Interviewer: What surface of the target does this binder cover?

Designer: A mostly helical patch, mixing charged and hydrophobic side chains, on the MTTase N-terminal domain of RimO, the ribosomal protein uS12 methylthiotransferase from Thermoanaerobacter sp. The structures and binding effects we discuss are all computed predictions, not experimental measurements.

Interviewer: The target sequence is: KNVGIISLGCHKNTIDSEKMLAILKEKGYNIVNDENKADILIINTCGFIEDAKRESIECIIEMGKLKKHRLKYLIATGCLSERYNKELLKELPELDAVIGTGDFHKIAEVIEKIEK

The starting binder, a nanobody, is: EVQLVESGGGLVQPGGSLRLSCAASGFTFSTYYMSWVRQAPGKGLEWIGRILLELLTDYNPSLKSLVTISRDNSKNTLYLQMNSLRAEDTATYYCARAPPTRPSSGDDIDGLDYWGQGTTVTVSS

Computed backbone of the complex, before any changes:
């Protein structure tokens, strides 16, 4: 399975994304840099300010369009996902899972559950 | 063909509440920012706010406490809830569509590409 990640906002999100990718690589997932080649796409969101919130939500909507093609599962994580977990799941049906900042270590577990 | 039809206007007493509706057709409603704009008699256009999602809703700061914008994508309908209405809220209220690539909030009236005919709200005792 090909897994891609998009990190939004600041350097902290990039570091957290690298940690999640390391976990997924250890579990045998194939990491890709091109979202068009991903079977599973993780968006590491930012919601610290209103512009970052808008960017994150618009990214989710835009990447959700890829589910018409190769993409099977779309996951949101990061601080926007921590703050607005229920709202994102309600308003954005393209999301298969939303996980918070305290749950990055569970990313492989989450992917295994949505695949079933 | 794009159509926007406002309804729900009328006469309301000061302090009252009113909910306006805007029925949309001819485009994929859920993918567009939608806006409310009003025009008081003899005045210019005043931007009220816009919405894509509840999480992406922006308001004119001077009106933020008085209005709530919402939408129901299953009914292709945009709503404006107004509370504690005052005489100065007397106006024609328009819904309008923004293109998906429109820039940030504020006075974005020039970028609105389709407008309804408006519905008139009169606040008077």
């Amino acid at each position: 399975k090909n897994v891609g990640i998009i990190s939004l906002g600041c350097h902290k999100n990039t570091i957290d994304s690298e940690k999640m990718l390391a976990i997924l690589k250890e579990k045998g997932y194939n990491i890709v840099n091109d979202e068009n080649k991903a079977d599973i796409l993780i968006i590491n969101t930012c919601g610290f300010i209103e512009d970052a919130k808008r960017e994150s939500i618009e990214c989710i909507i835009e990447m959700g369009k890829l589910k018409k093609h190769r993409l099977k599962y779309l996951i949101a994580t990061g601080c926007l996902s921590e703050r607005y977990n229920k709202e994102l799941l309600k308003e954005l049906p393209e999301l298969d899972a939303v996980i918070g900042t305290g749950d990055f270590h569970k990313i492989a577990e989450v992917i295994e559950k949505i695949e079933k | 063909e794009v159509q926007l039809v406002e309804s729900g206007g009328g006469l309301v007493q000061p302090g009252g509440s009113l909910r306006l509706s805007c029925a949309a057709s001819g485009f994929t409603f859920s993918t567009y920012y939608m806006s409310w704009v009003r025009q008081a008699p003899g005045k210019g256009l005043e931007w009220i706010g816009r919405i894509l999602l509840e999480l992406l809703t922006d308001y004119n700061p001077s009106l933020k406490s008085l209005v709530t914008i919402s939408r129901d994508n299953s009914k292709n309908t945009l709503y404006l809830q107004m509370n504690s209405l005052r005489a100065e809220d007397t106006a024609t209220y328009y819904c309008a569509r923004a293109p998906p690539t429109r820039p940030s909030s504020g006075d974005d009236i020039d970028g609105l590409d389709y407008w309804g005919q408006g519905t008139t709200v009169t606040v008077s005792s």

Numbering runs sequentially along each chain, without an antibody scheme. How does changing Leu52 to Phe in CDR2, the binder's second binding loop, fare?

Designer: It scores below the start. Phenylalanine brings a larger, flatter side chain, but neither design has a reliable placement on the target, so contacts cannot explain the drop.

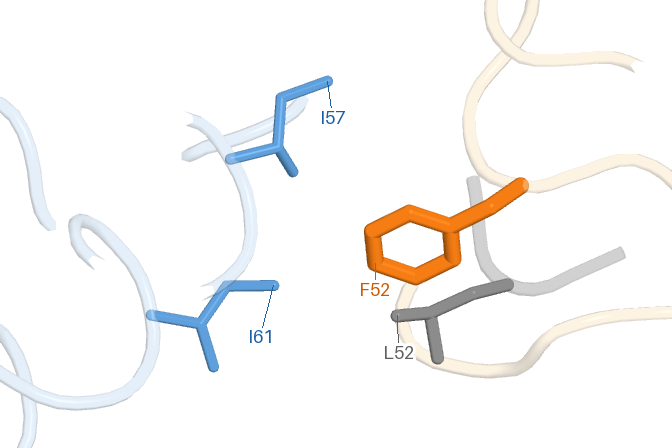
Leu52 to Phe is shown with target Ile57 and Ile61, with the old side chain gray, the new one orange and target residues blue. Throughout, dashed lines are the polar contacts of just the one model drawn; the text follows the consensus of the predictions, so the two can differ.

Interviewer: What about Thr101 to Ser, in CDR3?

Designer: It scores about level with the start, which remains the running best. Serine keeps the hydroxyl and drops a methyl group, and the binder's placement stays uncertain.

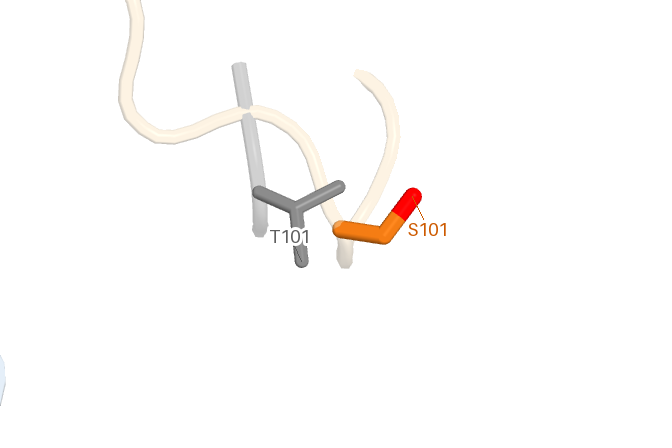
Thr101 to Ser is shown with the old binder laid onto the new pose and no target residue near enough to draw.

Interviewer: And Leu55 to Ile in CDR2, with Thr101 to Ser and Asp107 to Tyr in CDR3?

Designer: Together they are expected to hurt relative to the start. They move a side-chain branch, trim a methyl and exchange an acid for an aromatic ring, but there is no dependable interface to show which matters.

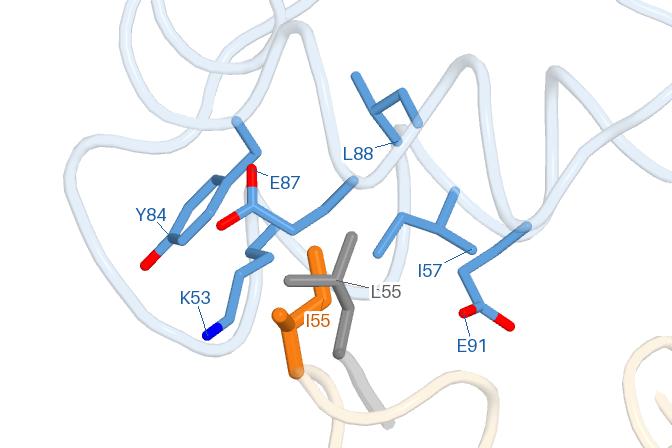
Leu55 to Ile is shown with target Lys53, Ile57, Tyr84 and Glu87.

Interviewer: How does Leu55 to Trp do alone?

Designer: This design scores below the start. The bulky indole may be hard to accommodate, though without a settled pose that is a guess.

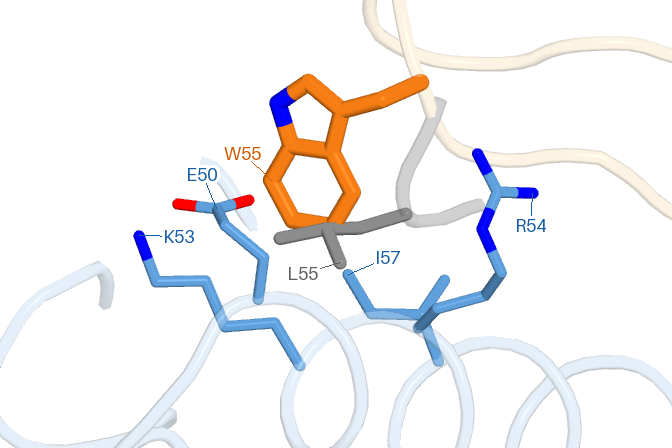
Leu55 to Trp is shown with target Glu50, Lys53, Arg54 and Ile57, the old binder laid onto the new pose.

Interviewer: What happens with Leu53 to Val in CDR2, Leu55 to Ile and Thr101 to Ser?

Designer: That scores above the start, and all three carry forward in the new running best. A credible pose now emerges. Binder Val53 rests against target Ile57, Glu91 and Leu92. Binder Ile55 lies against target Ile57, Tyr84 and Glu87 and has a backbone hydrogen bond to target Lys53, while binder Ser101 makes no consistent contact. Compact, branched side chains plausibly suit this partly hydrophobic patch, but this design alone cannot apportion the credit.

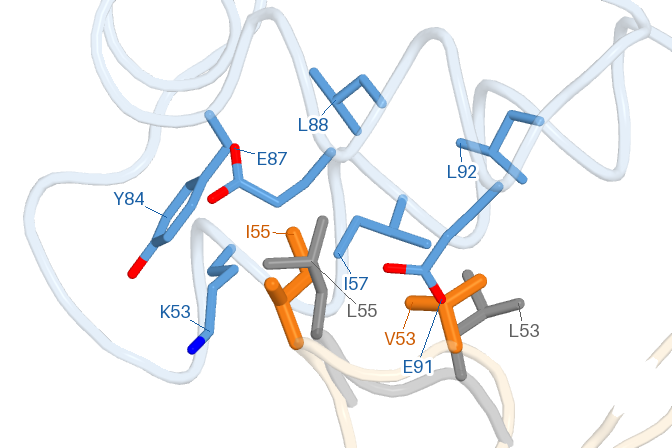
Leu53 to Val and Leu55 to Ile are shown with target Lys53, Ile57, Tyr84, Glu87, Glu91 and Leu92.

Interviewer: From there, what does Glu54 to Ser in CDR2 do?

Designer: It is expected to hurt. Binder Glu54 has a backbone hydrogen bond to target Glu91 but puts two negative charges close together. Serine keeps the bond and removes the repulsion, so local contacts do not explain the loss. The pose also changes, which may matter more.

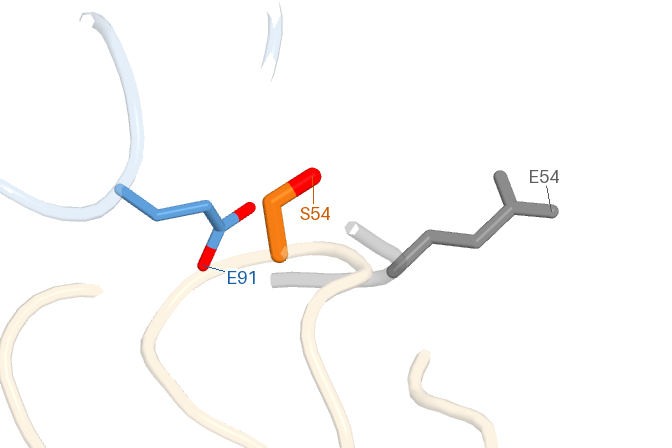
Glu54 to Ser is shown with target Glu91, the old binder laid onto the new pose.

Interviewer: And returning Val53 to Leu?

Designer: That scores far below the running best. Valine nestles against target Ile57, Glu91 and Leu92, whereas with leucine the binder has no clear placement. This isolates position 53 as important. Leucine is a carbon larger and branches farther from the backbone, so the site probably selects for shape as well as hydrophobicity.

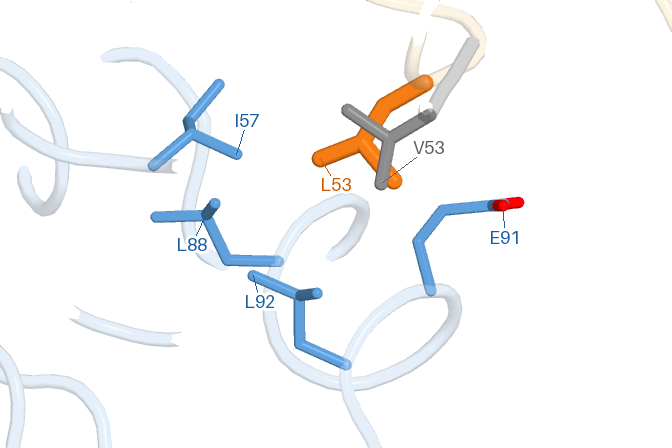
Val53 to Leu is shown with target Ile57, Leu88, Glu91 and Leu92.

Interviewer: What about Glu54 to Asn, Ile55 to Met and Leu56 to Tyr, all in CDR2?

Designer: The combination is expected to hurt badly, and its pose is unreliable. In the running best, binder Leu56 sits against target Arg54 and Ile57, next to the patch under binder Ile55. A flexible methionine and a bulky tyrosine may disrupt that packing, although the asparagine could also contribute.

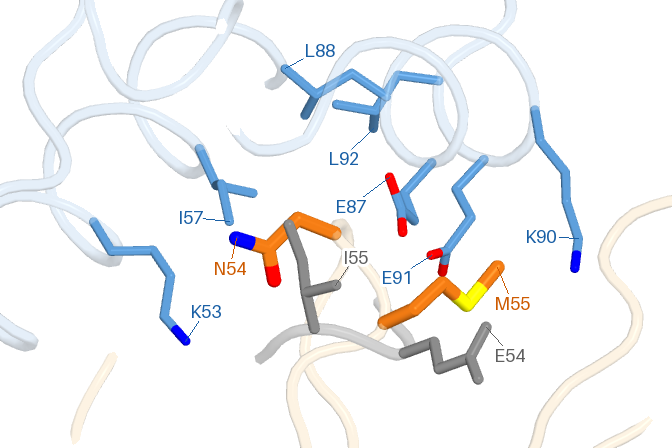
Glu54 to Asn and Ile55 to Met are shown with target Lys53, Ile57, Glu87 and Glu91, the variant laid onto the earlier pose.

Interviewer: How about Val53 to Tyr?

Designer: It scores far below the running best. Valine's fit against target Ile57, Glu91 and Leu92 gives way to an uncertain placement. As with leucine, I infer that a larger side chain lacks room here.

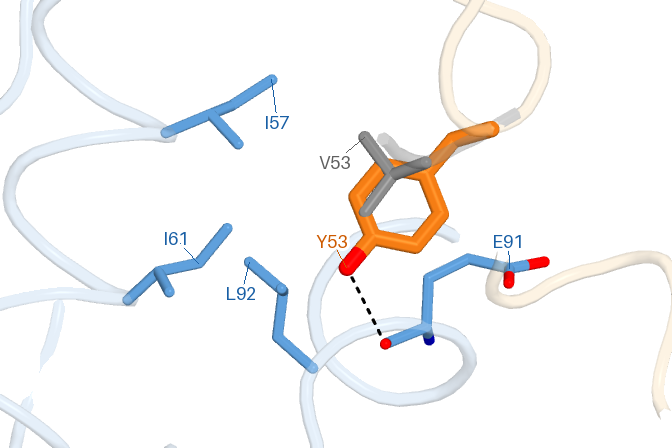
Val53 to Tyr is shown with target Ile57, Ile61, Glu91 and Leu92.

Interviewer: And Val53 to Ala, with Asp58 to Ala in CDR2 and Pro103 to Ser in CDR3?

Designer: This scores far below the running best, with no trustworthy pose. Alanine offers less packing surface than valine. Losing binder Asp58 removes a salt bridge to target Arg54, along with an unfavorable approach to target Glu50. Binder Pro103 only grazes target Glu58 but may stiffen its loop. Any of these substitutions could be responsible.

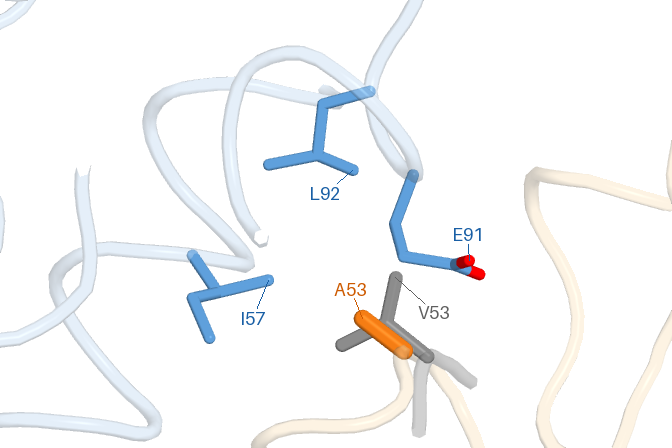
Val53 to Ala is shown with target Ile57, Glu91 and Leu92.

Interviewer: What comes of Thr57 to Ile in CDR2 and Pro100 to Val in CDR3?

Designer: The pair scores far above the running best, and both are kept. Binder Pro100 has no lasting contact, but Val100 meets target Glu58, Ile61 and Glu62. Binder position 57 makes no steady contact before or after. Elsewhere, binder Leu52 gains packing against target Ile57, and binder Glu54 against target Glu91. Valine plausibly extends the interface over the isoleucine and the glutamates' carbon stems, though its partner substitution could help indirectly.

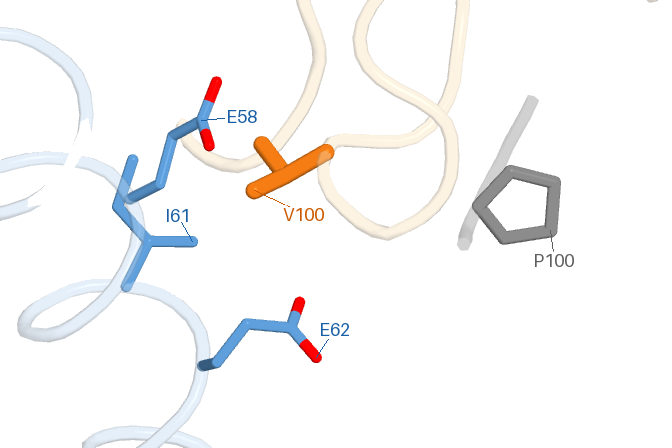
Pro100 to Val is shown with target Glu58, Ile61 and Glu62, the old binder laid onto the new pose.

Interviewer: What does Tyr33 to Ala do, in CDR1?

Designer: It is expected to hurt greatly. Tyrosine both hydrogen-bonds to target Glu58 and leans against it, and alanine does neither. Binder Thr31 also loses its packing with target Ile61, as does binder Val100 with target Glu62, while binder Arg102 comes near the like charge of target Arg54. The tyrosine therefore seems to steady the surrounding interface.

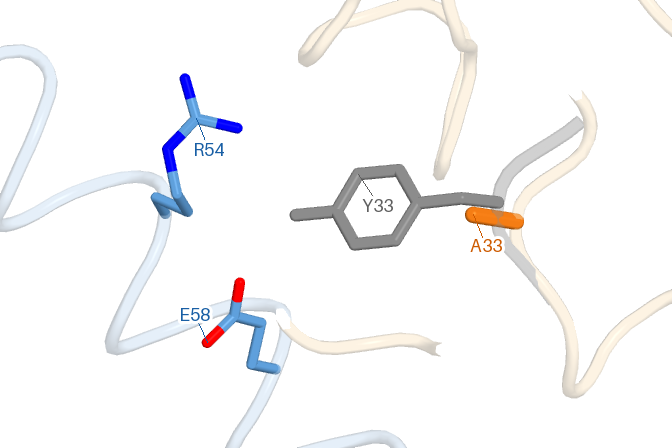
Tyr33 to Ala is shown with target Arg54 and Glu58.

Interviewer: And Tyr33 to Arg, with Arg50 to Trp in CDR2?

Designer: The design scores far below the running best and cannot be placed reliably. On paper, arginine could pair with target Glu58, and tryptophan would end the repulsion between binder Arg50 and target Arg54. Losing the tyrosine's fit or adding tryptophan's bulk may outweigh either benefit.

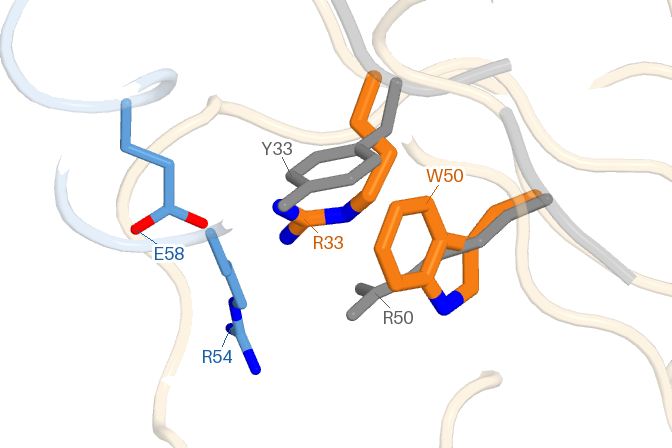
Tyr33 to Arg and Arg50 to Trp are shown with target Arg54 and Glu58.

Interviewer: How do Arg50 to Tyr, Ile55 to Val and Val100 to Tyr fare?

Designer: They score far below the running best, and the pose becomes doubtful. Shortening binder Ile55 may loosen its contact with target Ile57, Tyr84 and Glu87, while a ring at binder position 100 may crowd the helix around target Ile61. Neither effect is separable from the substitution at position 50.

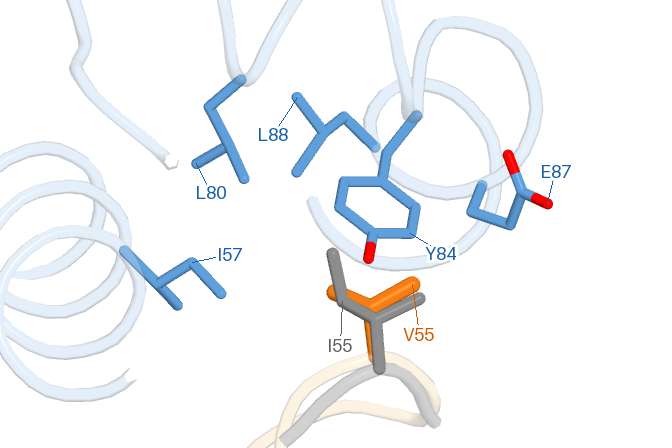
Ile55 to Val is shown with target Ile57, Leu80, Tyr84, Glu87 and Leu88.

Interviewer: What about Glu54 to Ser on the present running best?

Designer: Here it is expected to help, and it carries forward. Binder Glu54 has a salt bridge to target Lys90 but presses against the like-charged target Glu91. Serine gives up the bridge and that packing, keeps the backbone hydrogen bond and adds a side-chain hydrogen bond to Glu91. That extra bond is absent from the earlier serine design, which suggests the benefit depends on how the rest of the binder positions the loop.

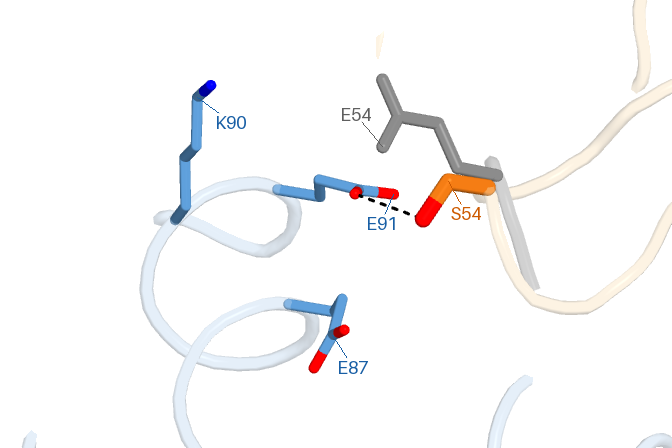
Glu54 to Ser is shown with target Glu87, Lys90 and Glu91.

Interviewer: And Tyr33 to Pro with Val53 to Ala?

Designer: That pair scores far below the new running best, leaving the placement unresolved. Proline cannot reproduce tyrosine's hydrogen bond to target Glu58, and alanine probably underfills the space by target Ile57, Glu91 and Leu92. Either or both may account for it.

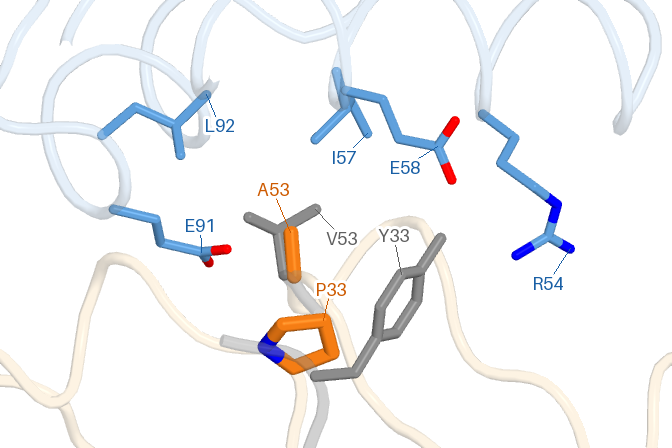
Tyr33 to Pro and Val53 to Ala are shown with target Arg54, Ile57, Glu58, Glu91 and Leu92.

Interviewer: What about Ser30 to Val in CDR1, Tyr33 to Arg and Val53 to Thr?

Designer: These are expected to hurt severely, and no convincing pose remains. Binder Ser30 only brushes target Ile61, Glu91, Leu92 and Pro93. Threonine resembles valine in shape but brings a hydroxyl to a largely hydrophobic contact, and arginine replaces the ring lying against target Glu58. Those two are plausible causes, though neither is isolated.

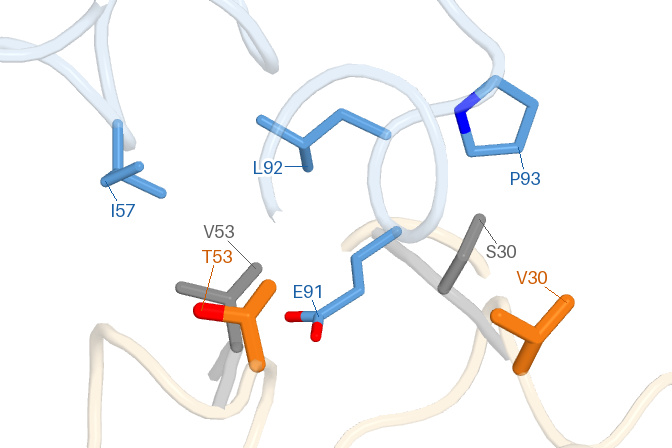
Ser30 to Val and Val53 to Thr are shown with target Ile57, Glu91, Leu92 and Pro93.

Interviewer: How do Ser54 to Tyr and Ser101 to Tyr do?

Designer: They score far below the running best, and the binder's position becomes uncertain. Binder Ser54 hydrogen-bonds to target Glu91, whereas binder Ser101 merely skims target Glu62. Tyrosine holds its hydroxyl much farther out, so it may miss the bond at position 54 or crowd either site.

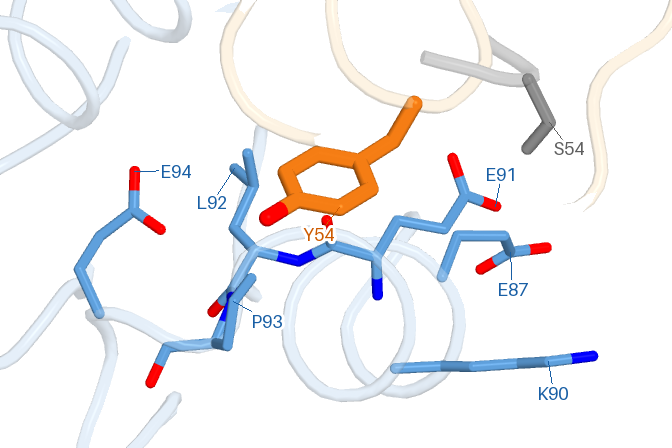
Ser54 to Tyr is shown with target Glu87, Lys90, Glu91 and Leu92, the variant laid onto the earlier pose.

Interviewer: Which design is best overall?

Designer: The one combining Leu53 to Val, Glu54 to Ser, Leu55 to Ile, Thr57 to Ile, Pro100 to Val and Thr101 to Ser. It scores far above the start, and its interface is predicted with confidence.

Its sequence is: EVQLVESGGGLVQPGGSLRLSCAASGFTFSTYYMSWVRQAPGKGLEWIGRILVSILIDYNPSLKSLVTISRDNSKNTLYLQMNSLRAEDTATYYCARAPVSRPSSGDDIDGLDYWGQGTTVTVSS

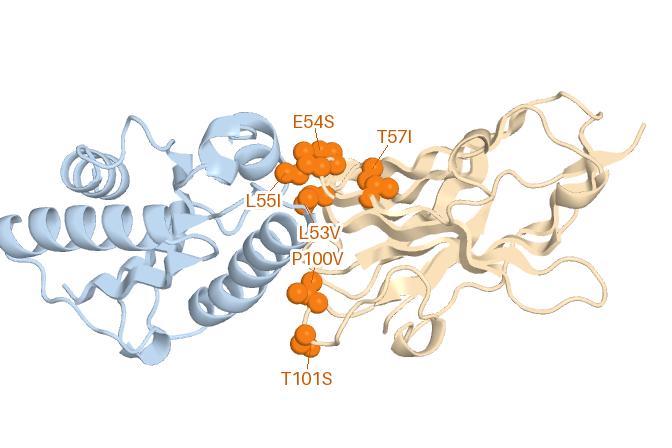
The whole final complex is shown with the target pale blue, the binder pale orange and side chains that differ from the start as orange spheres.

Interviewer: So what does this target want from a binder?

Designer: The predictions favor aliphatic side chains around target Ile57 and Ile61, supplied by binder Leu52, Val53, Ile55, Leu56 and Val100, with Thr31 alongside. Among these, the evidence is clearest for valine at 53.

They also favor well-placed polar partners around that core. Binder Tyr33 offers a ring and a hydrogen bond to target Glu58, which binder Ser104 also bonds, and binder Asp58 pairs with target Arg54. Target Glu91 takes hydrogen bonds from the binder's framework Asn73 and from Ser54, although that serine is expected to help only in the design already carrying binder Ile57 and Val100.

The predictions argue against enlarging binder Val53 or removing Tyr33. Aromatics at binder positions 50, 54, 56, 100 and 101 also look unfavorable, but they appear only in combined substitutions, so that warning is less certain.